# Fitting an antibody Fv to a cyanobacterial phosphatase surface

This site poses a problem of mixed chemistry. A helix presents a methionine and a phenylalanine among acidic residues, with a strand, a lysine-bearing loop and another helix nearby. A binder has to cover the greasy patch while accommodating the polar groups around it.

The target comes from a Cyanobacteriota protein annotated as a DSP-PTPase phosphatase fused to an NAD+ kinase domain. All structures and binding changes here are computed predictions, not observations.

Target sequence: MGDRVEEIANFLRISDRIGTAGQPNAFQFAAIRAAGYQTVINLALSSSDHALLNEAAVAQSARLEYFHIPVVWDKPTLMDFEFFCQIMKRRPDRKLFIHCAANKRVSVFVYLWRRIHQQESDETAKQDLQRIWQPNEIWTAFIQQVLDRYLPIPEVPEVPVSDPSTTQNGAKIQDRP

Starting Fv: VH: QVQLQESGPGLVKPSETLSLTCTVSGFSISGYQWHWVRQAPGKGLEWLGVIDSSGNALYNTPFTSRLTISVDTSKNQFSLKLSSVTAADTAVYYCARNLDDPFDHWGQGTLVTVSS VL: EIVLTQSPDFQSVTPKEKVTITCRASQSVFSELHWYQQKPDQSPKLLIKHASTLVSGIPSRFSGSGSGTDFTLTINSLEAEDAATYYCQQSRPNLYTFGQGTKLEIK

The two are predicted to dock like this:
């Protein structure tokens, strides 16, 4: 009955300190704590299909520190990533469990964290991302936007002519599995 | 028809805490990012910080020790507290919303004067 | 920190003239550069987003161009009501910054 953290939807262990997954059910928070995780970061909206009514209270009852960054599926922002980085930087010694609805948003955020703040190569960090999904056009553009902001860039850049800057005009906000 | 309105005292004594509230109407505060921007008399615009509906906040570097932004989703409001104010904090304070990265909605602004 | 430098600081202009205001970023902001108009005693109003996209309801005499570090706001046939202060703003993450402003006055 959910005694193992590996049974959580789309679970992927990134390192000794970082586990990622889709949405846990309420009973699985005990398994997260039992596996030694100390902090939970939720990137899903409260409107997602499997969202818990009061996930913060469920996590606190399991003695887990809890953070929520509501990342809109079709409109991730650089500020969302900066909030994520603040939590990660202030928890350098904690075992972190990071989830959304289906691990897709989390896999991108963790890839970016590993590239930018753990200085991992694209080849190493992308392997775990690719186990979860191939990012769509919006999330691919978001990855590049974040990398451009956080990695060194020249003071007088040469801008390519063929850069596709067209972003899907997402007026509706809806969380995805 | 999103509307933002700042409220709070217009006069604050030096060394005290400046406190403002932005009330959002016609739109839910959830799912967006909410900002404070100020403008000293005769000067340009200065971004202070941002908060989301879950309470995650970021502050402009000069303000990190003095500024707190908070959110109350049940009242559809977010707030600013700036401690240890001086005359240099005299400004019009605006609240604003970020939808597509720029500030597409602004409050009307409220002047706060820091004076003995 | 990305510094935005506008030119000119001030310009006295005649109606019907073409007016050009520039904004230079200290680092590339790609197309994440926006323009605001502020009239006395009013809140800023968004004119142009993402370097060149005209906001709905803004007159077509306003246009924006540029990418990377060099950006331009153009008013093709100045109207008297365009007397205001204009600000550029970059939205690359962590810290939003504004240019120092360009004040336009009617001769």
């Amino acid at each position: 009955m959910g005694d193992r953290v590996e049974e959580i939807a789309n679970f992927l262990r990134i390192s000794d300190r970082i586990g990622t997954a889709g949405q846990p059910n309420a009973f699985q928070f005990a398994a997260i704590r039992a596996a030694g995780y100390q902090t939970v970061i939720n990137l899903a909206l409260s409107s997602s299909d499997h969202a818990l009514l009061n996930e913060a209270a469920v996590a606190q009852s399991a003695r887990l520190e809890y953070f929520h960054i509501p990342v809109v599926w079709d409109k991730p922002t650089l500020m969302d990533f900066e909030f994520f980085c603040q939590i990660m930087k202030r928890r350098p010694d904690r075992k972190l469990f990071i989830h959304c609805a289906a691990n897709k948003r989390v896999s991108v955020f963790v890839y970016l964290w590993r590239r930018i703040h753990q200085q991992e190569s694209d080849e190493t960090a992308k392997q775990d991302l690719q186990r979860i999904w191939q990012p769509n056009e919006i999330w691919t553009a978001f990855i590049q936007q974040v990398l451009d902001r956080y990695l060194p860039i020249p003071e007088v850049p040469e801008v390519p002519v063929s850069d596709p800057s067209t972003t899907q005009n997402g007026a509706k906000i809806q969380d995805r599995p | 028809q999103v509307q933002l309105q700042e409220s709070g005292p217009g006069l604050v004594k030096p060394s005290e805490t400046l406190s403002l509230t932005c009330t959002v109407s016609g739109f839910s505060i959830s799912g967006y990012q909410w900002h404070w921007v100020r403008q000293a008399p005769g000067k340009g615009l200065e971004w202070l910080g941002v908060i989301d509906s879950s309470g995650n906040a970021l502050y402009n570097t000069p303000f990190t020790s003095r500024l707190t932004i908070s959110v109350d989703t049940s009242k559809n409001q977010f707030s600013l507290k700036l401690s240890s104010v001086t005359a240099a904090d005299t400004a019009v304070y605006y609240c604003a919303r970020n939808l597509d990265d720029p500030f597409d909605h602004w409050g009307q602004g409220t002047l706060v004067t820091v004076s003995s | 920190e990305i510094v935005l430098t506008q030119s000119p600081d001030f310009q006295s202009v005649t109606p019907k003239e073409k007016v050009t205001i520039t904004c230079r970023a200290s680092q590339s902001v790609f197309s994440e550069l926006h323009w605001y108009q502020q009239k006395p005693d009013q809140s800023p109003k968004l004119l142009i987003k993402h370097a060149s996209t005209l906001v709905s309801g803004i007159p077509s005499r306003f246009s924006g161009s540029g990418s990377g570090t060099d950006f331009t706001l153009t008013i093709n046939s100045l109207e008297a009501e365009d007397a205001a202060t204009y600000y550029c703003q970059q939205s690359r993450p962590n810290l939003y910054t504004f240019g120092q402003g360009t004040k336009l006055e009617i001769k």

Numbering runs sequentially along each chain and follows no antibody scheme. Binder residues are marked heavy or light, and each candidate is built on and compared with the best design so far, the incumbent.

## CDR-H3 and CDR-L3

The first candidate is heavy D100Y/light R92D. Heavy D100 starts in a salt bridge with target K75, while light R92 only grazes target R149. Under this variant, interaction with the target is predicted to be strongly disfavoured. No reliable bound arrangement emerges, so there are no new contacts to read. Losing the salt bridge could hurt, as could placing an acid near target D148, but the two substitutions cannot be judged separately.

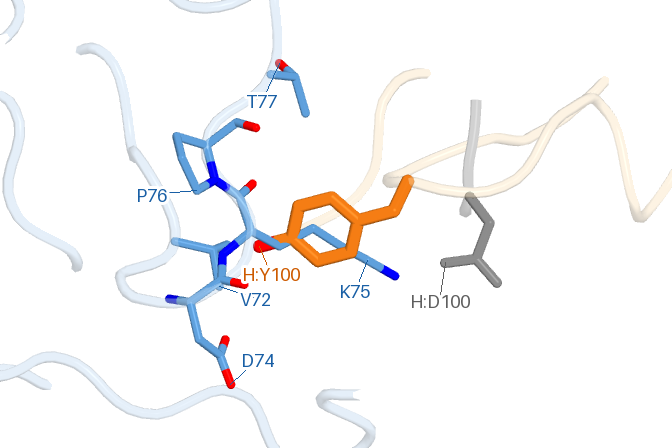
Heavy D100Y laid onto the earlier design's pose near target V72, K75 and T77, with the old side chain grey, the new one orange and target residues blue. Here and below, any dashes link polar atoms that lie close in one sampled model; the discussion ignores those that don't recur across predictions.

Light P93S replaces a proline that rests against target R149 and Y150. The serine form is predicted to grip the target more tightly and becomes the incumbent. The serine itself finds no lasting partner, but the Fv repositions. Heavy D52 meets target P70 and light N94 meets target M79, while heavy V50 leaves target F83 and heavy L58 leaves target F83 and Q86. Removing the rigid ring plausibly lets the binder settle better elsewhere.

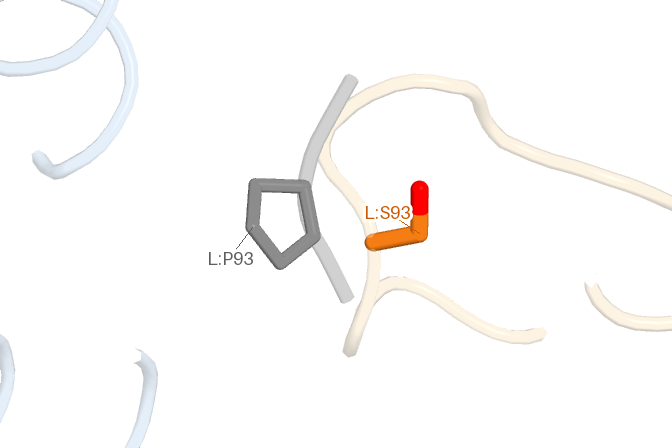
Light P93S, with the old binder laid onto the new pose and no target residue close enough to draw.

Heavy L99R changes a leucine that has no consistent contact with the target. Per the model, binding moves upward, and the substitution is carried forward. The Fv adjusts its seating, and the arginine lies against target V72 and K75. Arginine beside lysine looks unpromising by charge, so the likely benefit is reach: the longer side chain can touch a loop that leucine did not engage.

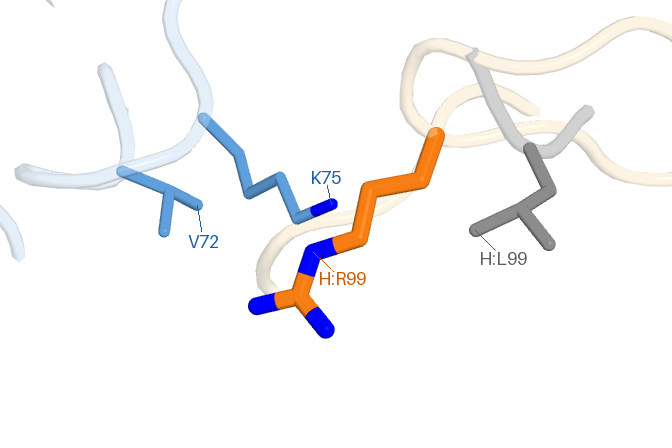
Heavy L99R beside target V72 and K75, with the old binder laid onto the new pose.

## The target's strand and central helix

Heavy S54F alters a CDR-H2 serine that hydrogen bonds to target H68 and nestles against both H68 and P70. Interaction is expected to be strongly disfavoured, so the serine stays. The model cannot place this variant with confidence. Phenylalanine has no hydroxyl for the bond, and its ring is probably too large for this close approach to the strand.

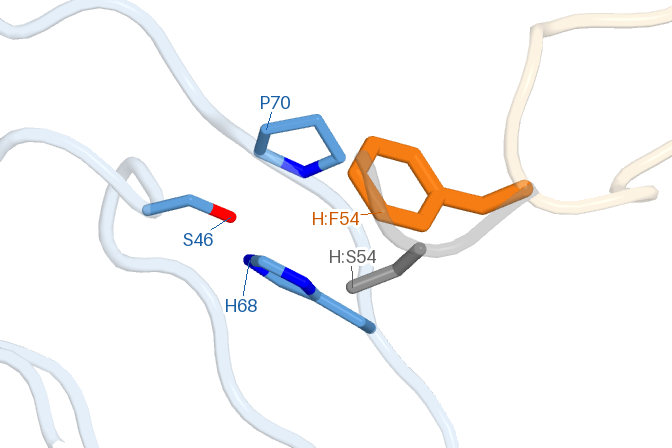
Heavy S54F with target S46, H68 and P70.

Next is heavy Q33H/D101G. Heavy Q33 hydrogen bonds to target T77 and D80 and leans on M79, whereas heavy D101 has no regular partner on the target. This form is predicted to hold the target more tightly, and both substitutions are kept. In an altered pose, the histidine retains the bond to target D80 and lies against T77 and M79, while the glycine stays out of contact. A polar ring may suit this boundary between greasy and acidic surface, but glycine could also help by removing a charge or loosening CDR-H3.

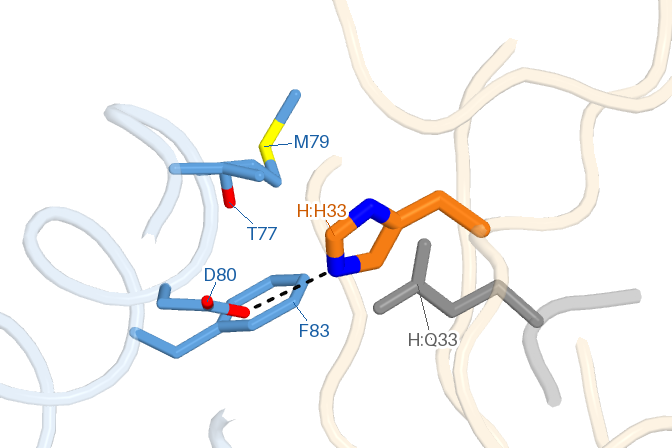
Heavy Q33H with target T77, M79, D80 and F83.

## The central helix and the light-chain rim

Heavy A57T/light F30L changes two marginal contacts: the alanine brushes target F83 and Q86, and the phenylalanine brushes target I153. Modelled binding moves upward, making this the incumbent. The binder shifts, the backbone of heavy T57 hydrogen bonds to target Q86, and light N94 loses touch with target E82. Light L30 only skims target D148 and R176. The new bond may contribute, though neither substitution can claim the gain alone.

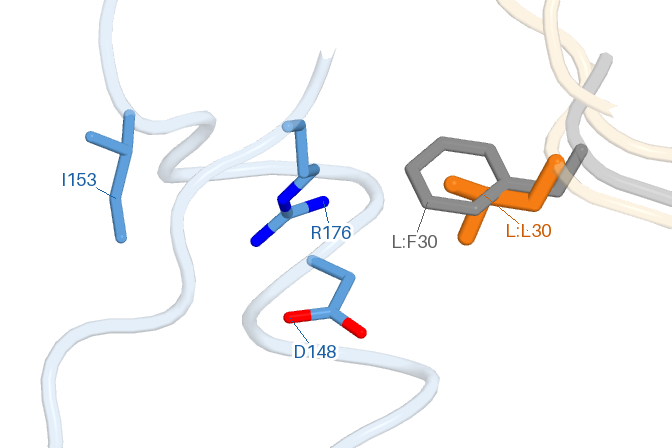
Light F30L with target D148, I153 and R176.

Heavy H33Q/T57M replaces the histidine that contacts target T77, M79 and D80, along with the threonine whose backbone bonds to target Q86. Interaction is predicted to be strongly disfavoured, and the incumbent stands. Yet glutamine recovers its earlier contacts and methionine keeps the backbone bond, so the contacts do not explain the drop. Loss of the ring and the length of methionine are both possible causes.

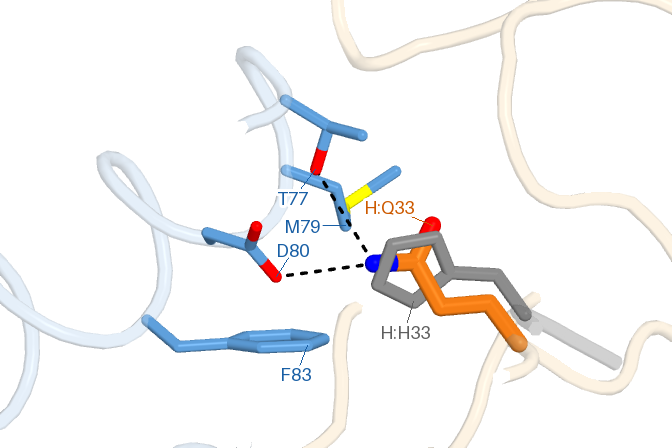
Heavy H33Q with target T77, M79, D80 and F83.

Light L30G removes the side chain that skims target D148 and R176. The glycine form is predicted to grip about as tightly, so the incumbent keeps its leucine. Glycine makes no persistent contact, which suggests that the leucine contributes little at this rim.

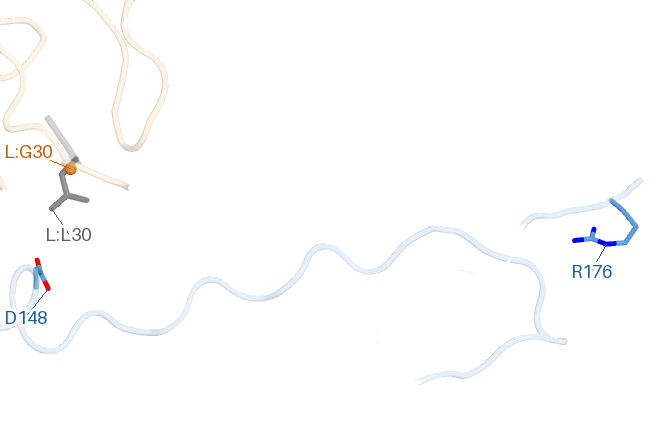
Light L30G with target D148 and R176.

Heavy T57A/L58V changes adjacent residues, the first bonded through its backbone to target Q86 and the second now resting on target M79. Computed binding moves downward, and neither substitution is kept. Alanine loses the bond and only grazes target F83 and Q86, while valine touches M79 and F83. Across the interface, light N94 trades its hydrogen bond and packing at target L78 for similar contacts with E82. Either lost bond could matter, and the added contacts apparently do not compensate.

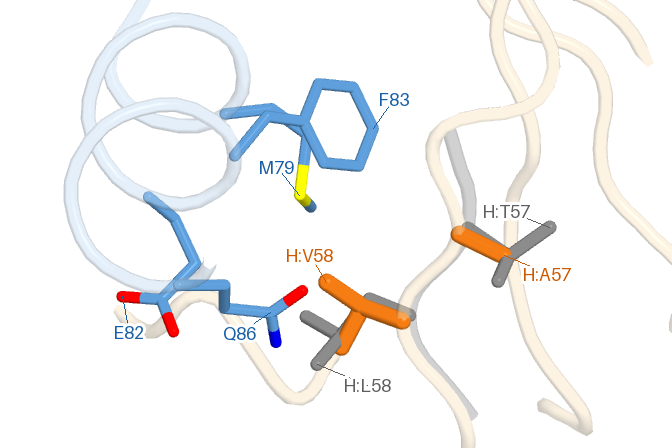
Heavy T57A/L58V with target M79, E82, F83 and Q86.

## The target's loop and the adjoining helix

Heavy D100E lengthens an acid that, in the current pose, sits against target T77. Interaction is predicted to be essentially unaffected, and aspartate stays. Glutamate touches target T77 and L78 and hydrogen bonds to the L78 backbone and to Q145. The cost of desolvating and ordering a longer charged side chain may cancel what those bonds offer.

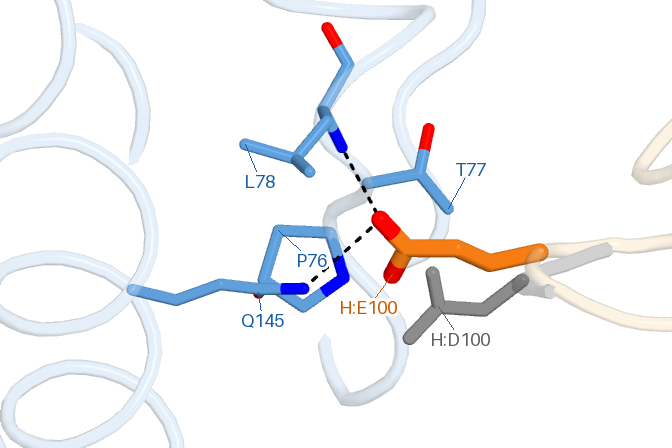
Heavy D100E with target P76, T77, L78 and Q145.

Heavy H33Y puts a larger ring where histidine touches target T77 and M79 and bonds to D80. The tyrosine form is expected to hold on about as tightly and is not adopted. It hydrogen bonds to target T77 and D80 and contacts T77, M79 and F83. Heavy R99 also rearranges, giving up its packing against target K75 for contact with V72 and a bond to the K75 backbone. Either polar ring seems to serve here.

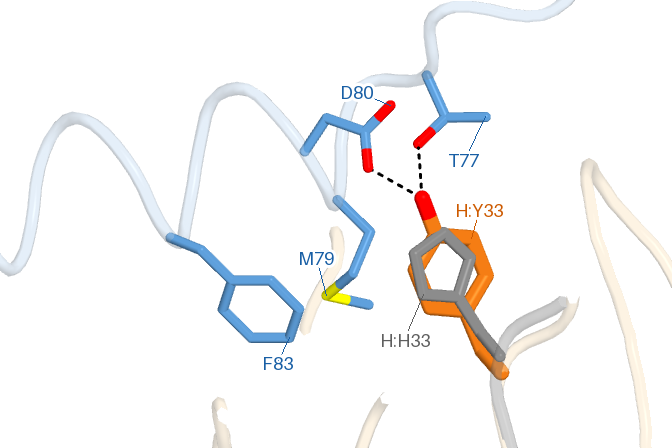
Heavy H33Y with target T77, M79, D80 and F83.

Heavy T57V/light L30V replaces the threonine bonded to target Q86 and the leucine at the fringe of target D148 and R176. Per the model, binding moves neither clearly up nor down, leaving the incumbent in place. Heavy V57 preserves the backbone bond, and light V30 has no stable contact. The threonine hydroxyl therefore looks dispensable, and the compact branched shape it shares with valine may be what counts.

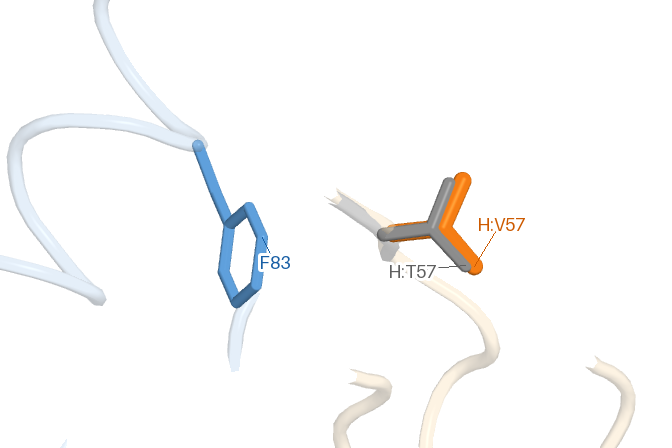
Heavy T57V with target F83.

## CDR-H2 and CDR-L3 on the flanks

Heavy S54L puts an aliphatic side chain in place of the serine that bonds to target H68 and touches P70. Interaction is predicted to be strongly disfavoured, so serine is retained. Leucine still contacts both target residues, but the hydrogen bond is gone. Together with the phenylalanine result, this suggests a need for a small polar residue, although size and bonding have not been separated.

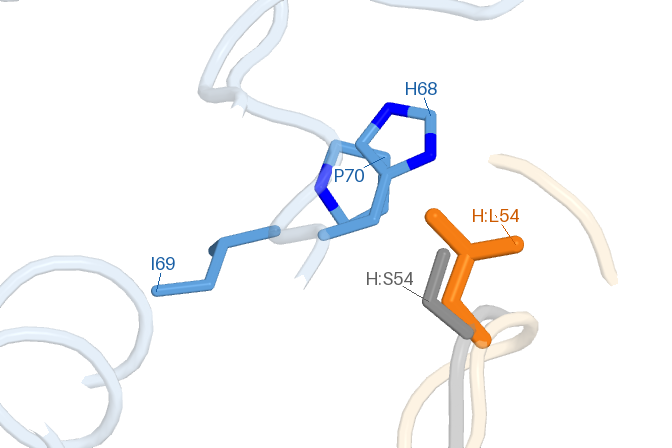
Heavy S54L with target H68, I69 and P70.

Heavy D52T/light R92Y changes both flanks. Heavy D52 lies against target F83. Light R92 by now rests on target D148 and R149, bonding to the backbone of D148 and, through its own backbone, to R149. This form is predicted to grip less tightly and is set aside.

Tyrosine keeps only the packing against target R149, while threonine touches target P70 and F83. Heavy N56 gains contact with target I69, light N94 bonds to the target M79 backbone, and the charge of heavy R99 no longer sits close to target K75. The lost arginine bonds may outweigh all this, though the threonine could share the blame.

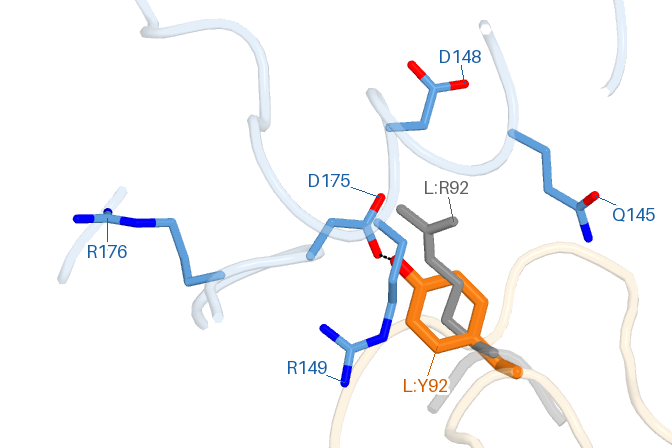
Light R92Y with target Q145, D148, R149, D175 and R176.

Heavy N56S shortens an asparagine that hydrogen bonds to the target H68 backbone and leans on F83. Modelled binding moves sharply downward, and asparagine stays. In a changed pose, the serine touches target F83 and Q86 and bonds to R90. Heavy H33 and V50 pick up target F83 and heavy R99 picks up target V72, but heavy H33 leaves target T77. Heavy S54 also loses its bond to target H68 and its contact with P70. Losing both bonds to target H68 probably unmoors CDR-H2 from the strand.

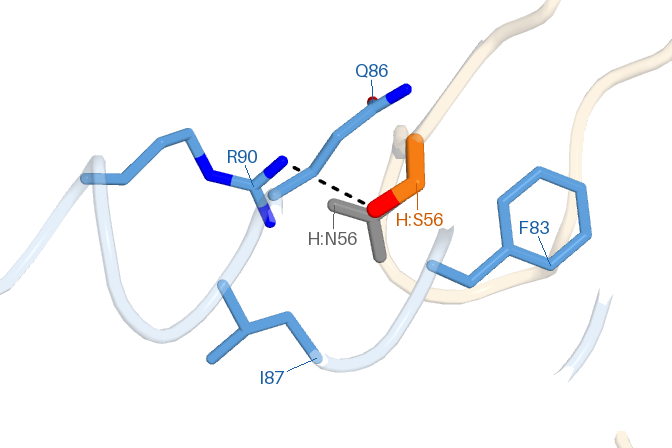
Heavy N56S with target F83, Q86, I87 and R90, the old binder laid onto the new pose.

## What this surface wants from a binder

The best design overall carries heavy Q33H/A57T/L99R/D101G and light F30L/P93S. It is predicted to bind far better than the start, and its interface is modelled with confidence.

Final Fv: VH: QVQLQESGPGLVKPSETLSLTCTVSGFSISGYHWHWVRQAPGKGLEWLGVIDSSGNTLYNTPFTSRLTISVDTSKNQFSLKLSSVTAADTAVYYCARNRDGPFDHWGQGTLVTVSS VL: EIVLTQSPDFQSVTPKEKVTITCRASQSVLSELHWYQQKPDQSPKLLIKHASTLVSGIPSRFSGSGSGTDFTLTINSLEAEDAATYYCQQSRSNLYTFGQGTKLEIK

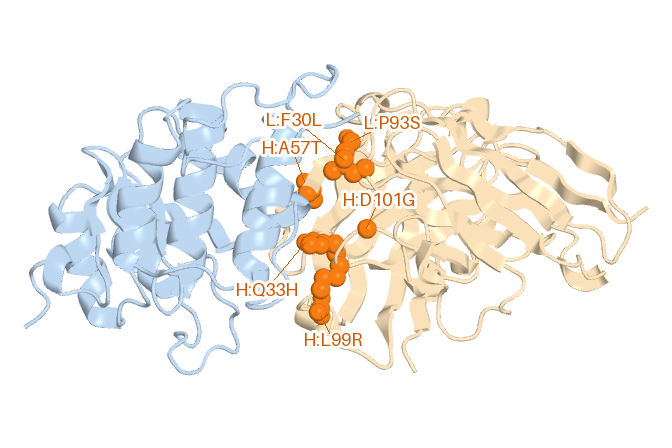
The whole final complex, with the target pale blue, the binder pale orange and side chains that differ from the start as orange spheres.

At the strand, the predictions favour compact hydrogen-bonding residues, with heavy S54 and N56 both engaging target H68. At the central helix, they favour a polar ring at heavy 33 that bonds to target D80 and covers M79, flanked by nonpolar heavy V50 and L58. Threonine or valine suits heavy 57, whose backbone meets target Q86.

Around that core, the favoured design has a long side chain at heavy 99 reaching target K75, and either acid serves at heavy 100. Light R92 and N94 bond to the target backbone at D148 and L78 respectively. Serine is preferred to proline at light 93, while light 30 accepts leucine, valine or glycine.

The predictions argue most clearly against bulky hydrophobes at heavy 54 and against shortening heavy N56 to serine. Replacing light R92 also looks risky, though that evidence comes only from paired substitutions. Extra contacts alone are a poor guide to predicted affinity here, especially when they come at the expense of the bonds to target H68.